Designing a minibinder against RHTO0S29e00914g1_1 from Rhodotorula toruloides

Target sequence: MTEGANDSLAALLEEVPEPDSVIFLSLCRMGCDENLGRALRKFDCLSVGVEFRAGTWHRDCVSALRDMKLLKEITLDAWTTITTDDLACLITGPKKHPSLETIDLQNIRDVGSNPYGTDSDSDDEWERYDGWTDDFTLKGLADLLEVADKEGVKCEGLAVKLARQELACRRRAAAASKASS

Starting minibinder: LSINEEPPEKVKEYVELFEKNPDVDVVFEDYGDGLGKLTVDFDGEIYIEVIVNYDDDDYSPYRDKRPKQ

Co-folded model of the target and the binder:
Amino acid sequence: MTEGANDSLAALLEEVPEPDSVIFLSLCRMGCDENLGRALRKFDCLSVGVEFRAGTWHRDCVSALRDMKLLKEITLDAWTTITTDDLACLITGPKKHPSLETIDLQNIRDVGSNPYGTDSDSDDEWERYDGWTDDFTLKGLADLLEVADKEGVKCEGLAVKLARQELACRRRAAAASKASS
Amino acid sequence: LSINEEPPEKVKEYVELFEKNPDVDVVFEDYGDGLGKLTVDFDGEIYIEVIVNYDDDDYSPYRDKRPKQ
């Protein structure tokens, strides 16, 4: 039943009479497949943003977003399947997105408590954050942020804050190593 | 006849499209300034939010036109 509902909504998006009037889409619990990818391509004047919430992320979605040539911001609030390689395809390389300025990574994983934390200790809540997978790692995201900085793409979100701390640690370690040589 | 409580014509087209499916609930929220949000709820499990510019004015994508909630 959920599979049928996803296909039905994708088909409805393809039939939108004035896709140029749509400035923002938020898609909740939809899986990106060929049909959704085809539907998203209709919104080639959409420029404010697209949000994916609580769904599955797939490479066909990356391809469709690339064809939305005016798109400025993507928000990903997904609890599943996103990879750092998927994000990298939008930011750099021969299939770099032509206009993307911001990637906002919301709540990749539910951590149970307030992730913006007024816990009694400083930032210990961040150390308990469990949004990492084999294909979406702190190290991988930190590597991607270096690329994003060079390409002028702003990344935001909880996981990004953690990856920025990782980059800062790397830079201090590199500077210390250079000073000792 | 109430004053301006009818949805704009462009919005009516969207509502008619989405309501073709009897399992879909559509809610429209008028933000003013030619912007509105359609929430399209399919069985309470999957939904879409669409922000539509229903004026024919040129719309700047760089000004944050979404109302802050």

All structures and outcomes described here are computed predictions, and none comes from an experiment.

The first trial makes E45D and V50Y, which seem to diminish predicted affinity relative to the starting design, our initial template. On the binder's third strand, Val50 rests against target Val22 and Leu25, and tyrosine extends that contact to Leu13 and Val16. Meanwhile binder Ile46 loses target Ala5, Asn6 and Met30, so the larger ring may shift the strand. Position 45 makes little contact with either acid.

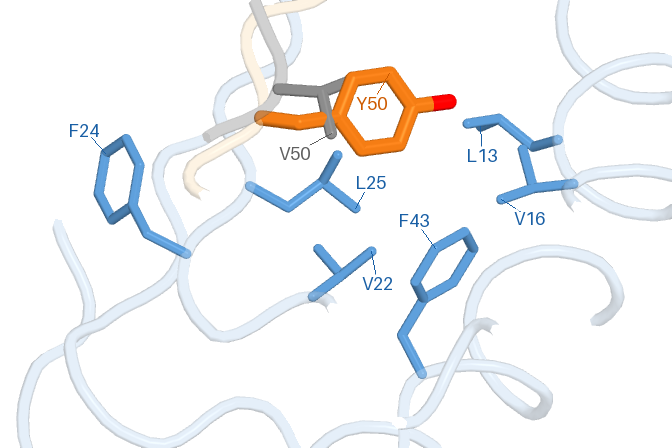
V50Y beside target Leu13, Val16, Val22 and Leu25, with the old side chain gray, the new one orange and target residues blue. In every panel, a dashed line is a polar contact in that particular model; some don't hold up in repeat predictions, and the text doesn't count them.

Were the binder to take on F18L and I46V, the predicted result would be a loss of binding. Position 18, on the binder's first helix, touches target Leu12 with either side chain. Valine at 46 keeps target Ala5, Leu9 and Met30 but gives up Thr2, Asn6 and Arg29. Both mutations trim hydrophobic side chains, and their effects cannot be separated.

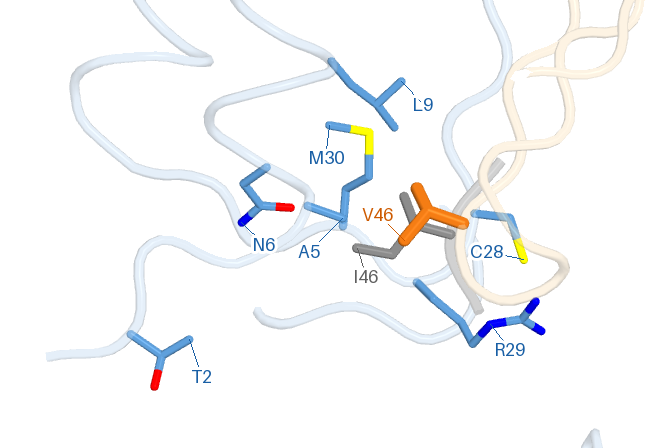
I46V with target Thr2, Ala5, Asn6, Leu9, Arg29 and Met30.

The computed effect of P61V and R66V on binding is neutral. Both lie in a loop near the binder's C-terminus, where neither original residue holds a steady contact. Val66 reaches target Val48, and binder Lys68 gains a salt bridge to target Asp104, but these additions bring no clear benefit and the template stays.

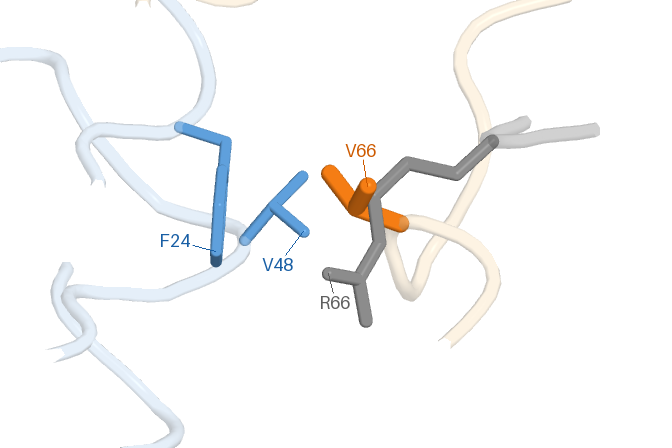
R66V with target Phe24 and Val48.

Combining I46S with Y47T yields a binder predicted to grip the target more firmly, and it becomes the template. Serine trades isoleucine's broad packing for a hydrogen bond to the backbone of target Arg29. Thr47 stops packing against target Cys28 but keeps the backbone hydrogen bond to it. Small polar residues may let this end of the strand settle better, though a like-charge approach between binder Glu13 and target Glu18 also disappears.

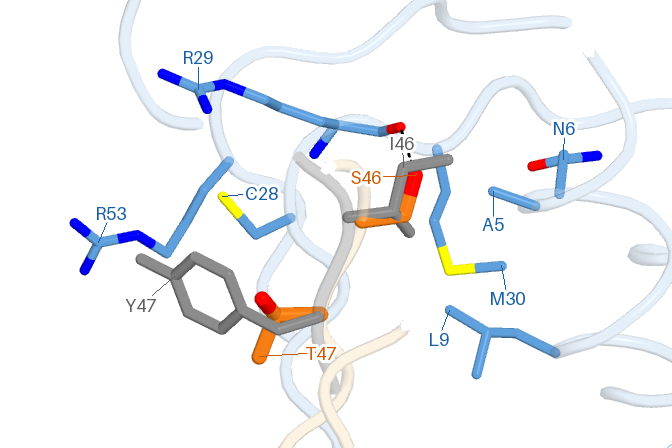
I46S and Y47T with target Leu9, Cys28, Arg29 and Met30.

My read of the predictions for I51V and D64P is a probable gain in affinity, and both are carried forward. Val51 preserves isoleucine's backbone hydrogen bonds and packing with target Ile23 and Phe24. In the loop, Asp64 has no steady partner, whereas Pro64 lies against target Asp20. Removing a negative charge near that acid, or stiffening the loop, could help, but neither mutation is tested alone.

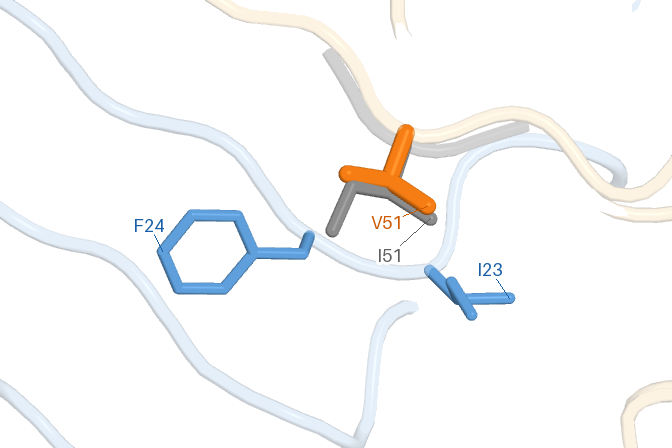
I51V with target Ile23 and Phe24.

The pair F18W and E49Y is a modelled loss for binding. Trp18 keeps target Leu12 and Val16 and adds a hydrogen bond to the Leu12 backbone. Tyr49 retains the strand's backbone bond to target Ser26 and lays its ring against Phe24 and Ser26. However, binder Val50 loses target Leu25, and binder Lys10 no longer packs against target Glu18. The added bulk may disturb the surrounding fit.

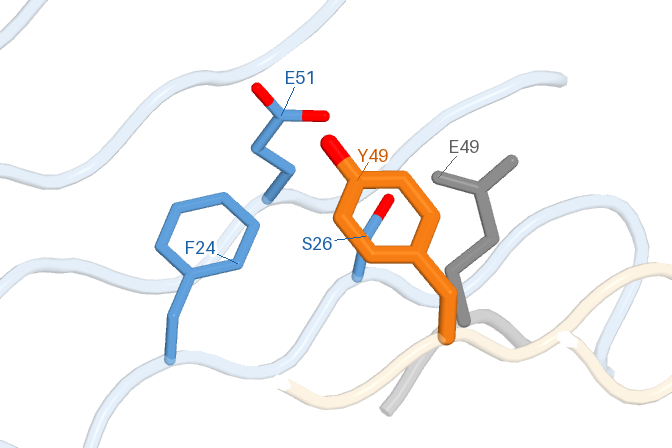
E49Y with target Phe24, Ser26 and Glu51.

Together, F18D and E45Q seem to diminish predicted affinity sharply. Asp18 abandons target Leu12 and Val16, as one would expect of a short, charged side chain facing a hydrophobic patch. In this template Glu45 hydrogen bonds to target Thr2 and Arg29, while Gln45 only grazes Arg29. Binder Leu35, Phe42 and Val50 each lose a contact too, suggesting a wider loosening.

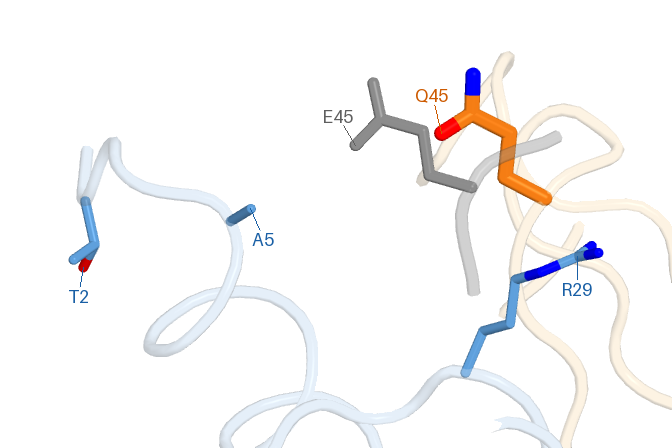
E45Q with target Thr2, Ala5 and Arg29.

Were the binder to adopt K10I and E49K, the expected result would be no change in binding, so the template stands. On the helix, Ile10 still touches target Glu18 but forfeits lysine's salt bridge and its contact with Ser21. Lys49 keeps the backbone bond to target Ser26 and also packs against it. Either the salt bridge and the charge at 49 matter little, or the mutations offset each other.

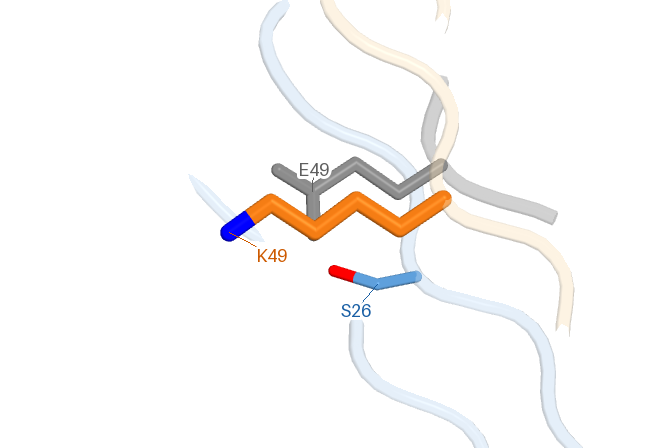
E49K with target Ser26.

The predicted effect of S46G and V52T on binding is strongly negative. Gly46 loses serine's hydrogen bond and packing with target Arg29, and glycine's flexibility generally suits a strand poorly. Farther along, Thr52 replaces valine's packing against target Ser21 with hydrogen bonding. Binder Phe18 and Val50 also lose target Val16 and Leu25, respectively. A loosened strand is plausible, but either mutation could be responsible.

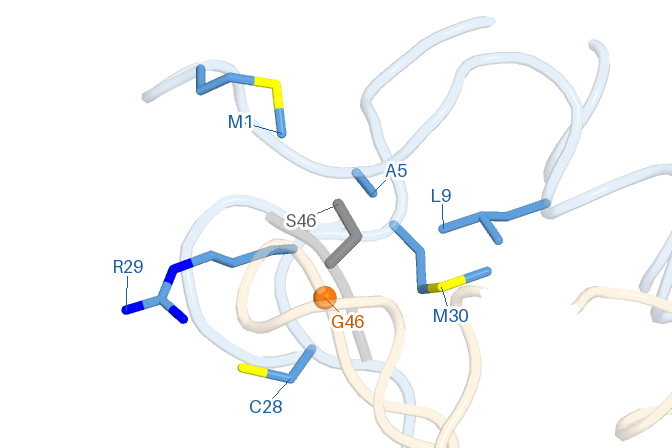
S46G with target Leu9, Cys28, Arg29 and Met30.

Introducing L17M and T47I yields a binder expected to hold the target about as firmly as the template, which is retained. On the helix, Leu17 touches only target Glu15, while the longer methionine also covers Leu12, Val16 and Pro17. Ile47 keeps the backbone bond to target Cys28 and adds Leu9. The extra packing brings no clear gain, perhaps because binder Tyr14 loses its hydrogen bond to target Ser21 and binder Phe42 loses target Ser8.

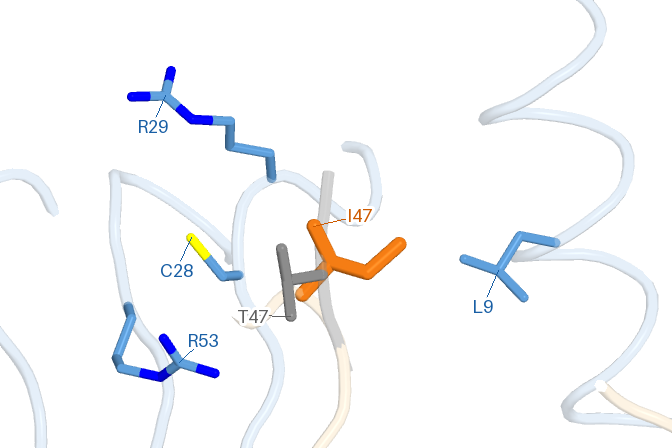
T47I with target Leu9, Cys28 and Arg29.

For L17M with F42R, I read the predictions as probably no real difference, and neither is kept. Met17 again spreads over target Glu15, Val16 and Pro17. On the binder's second strand, Arg42 gives up phenylalanine's contacts with target Ala5 and Ser8, keeps Leu9 and hydrogen bonds to the Asp7 backbone. Arginine's long aliphatic stem may partly stand in for the ring.

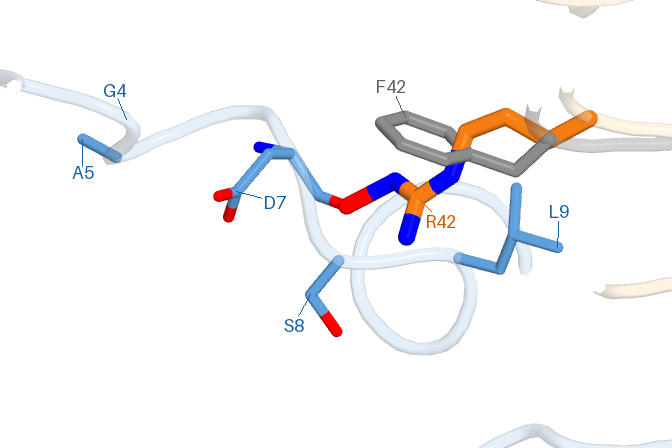
F42R with target Ala5, Asp7, Ser8 and Leu9.

The combination of V50A and K65E is binding-neutral in the model, leaving the template unchanged. Ala50 only brushes target Val22, Phe24 and Leu25, and Glu65, in the loop, comes just within reach of target Leu70. Set beside the tyrosine trial, this suggests that position 50 tolerates shrinking better than growing, although both trials include a second mutation.

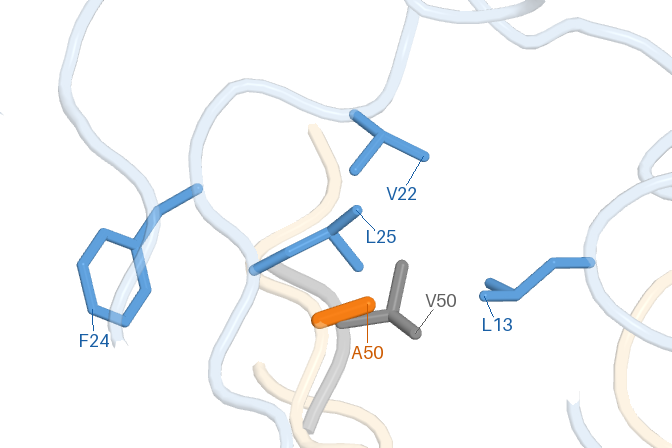
V50A with target Leu13, Val22, Phe24 and Leu25.

Mutations L17Y and I48T seem to enhance predicted affinity, and both enter the template. Tyr17 covers target Leu12, Glu15, Val16 and Pro17, as methionine can, but also hydrogen bonds to the backbone of Leu12 and Glu15. Thr48 releases target Leu27 and Met30, keeps Leu9 and Leu13, and gains a hydrogen bond to the Ser26 backbone. Binder Ser46 loses its bond to target Arg29 and now rests against Leu9 and Met30. Side chains that combine packing with backbone hydrogen bonds may explain the gain.

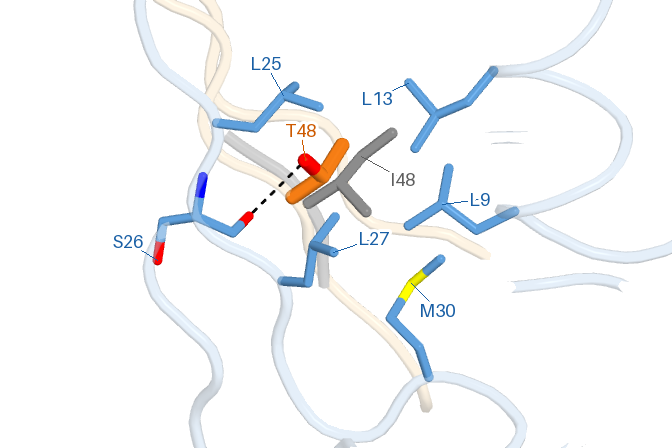
I48T with target Leu9, Leu13, Ser26, Leu27 and Met30.

Were the binder to take on S46N and K65F, the modelled result would be a large loss of binding. Asn46 keeps target Leu9 but loses Met30, and nearby binder Thr48 loses Leu9. Phe65 adds packing against target Ile23 and Phe24, where the original lysine only grazes Leu70. The amide may fit the hydrophobic surroundings of position 46 poorly, or the new ring may disturb the strand pairing.

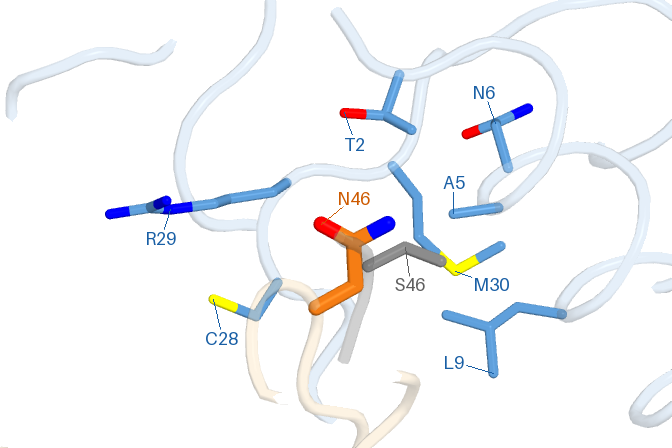
S46N with target Leu9, Cys28, Arg29 and Met30.

The computed effect of E45K and E49D on binding is negative. Lys45 gains contact with target Ala5 and a backbone hydrogen bond to Arg29, which Glu45 here scarcely reaches. Asp49 keeps the backbone bond to target Ser26 but no longer packs against it. Aspartate's low preference for strands could contribute, as could a positive charge near the target's Arg29.

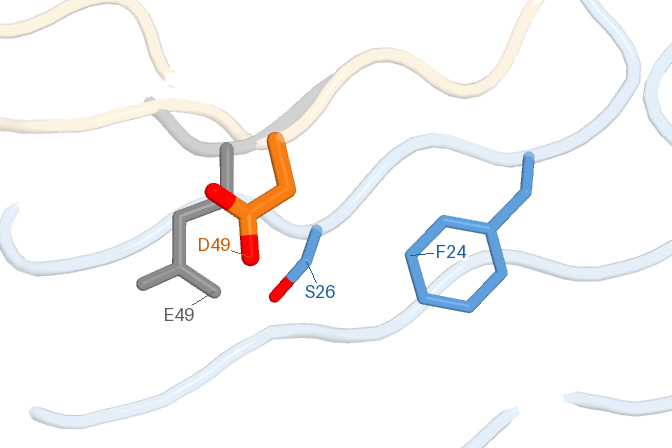
E49D with target Phe24 and Ser26.

Adding E13D and V24I yields a binder predicted to grip less firmly than the template. The shorter Asp13 withdraws from the like charge of target Glu18 but also largely leaves Pro17. Ile24, on the binder's first strand, makes fuller contact with target Leu12, while binder Phe42 loses that residue and binder Arg66 loses its salt bridge to target Asp20. Competition for Leu12 or a less stable helix could account for the result.

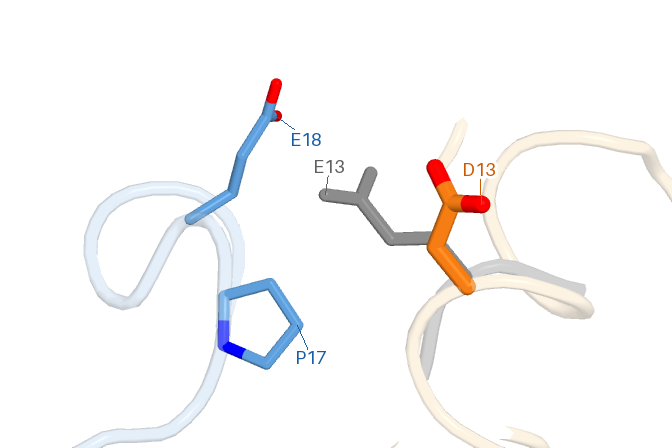
E13D with target Pro17 and Glu18.

The best design carries L17Y, I46S, Y47T, I48T, I51V and D64P. It is predicted to bind far better than the starting design, with a confidently modelled interface.

Final minibinder: LSINEEPPEKVKEYVEYFEKNPDVDVVFEDYGDGLGKLTVDFDGESTTEVVVNYDDDDYSPYRPKRPKQ

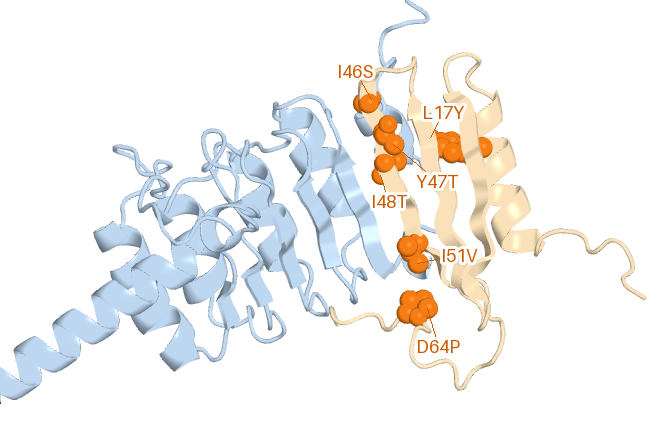
The whole final complex, with the target pale blue, the binder pale orange and side chains that differ from the start as orange spheres.

The predictions favor a binder strand that pairs with the target, using the backbone at positions 47, 49, 51 and 53 to bond to target Cys28, Ser26, Phe24, Ile23 and Ser21. Compact side chains suit it: serine at 46, threonine at 47 and 48, and valine at 50 and 51. Beside it, they favor aromatic helix residues, with binder Tyr14, Tyr17 and Phe18 covering the target from Leu12 to Glu18 and both tyrosines bonding to its backbone. Binder Phe42 covers target Asp7 to Leu9 and Leu12, and proline suits loop position 64. Binder positions 10, 42, 47 and 66 appear to tolerate some substitution.

The predictions disfavor designs that replace binder Phe18 or Glu45, put glycine or asparagine at 46, tyrosine at 49 or 50, or aspartate at 49. Each of these comes from a paired trial, so they are cautions rather than isolated effects. Extra contacts alone often fail to improve predicted binding, so a new side chain should also be judged by what its neighbors lose.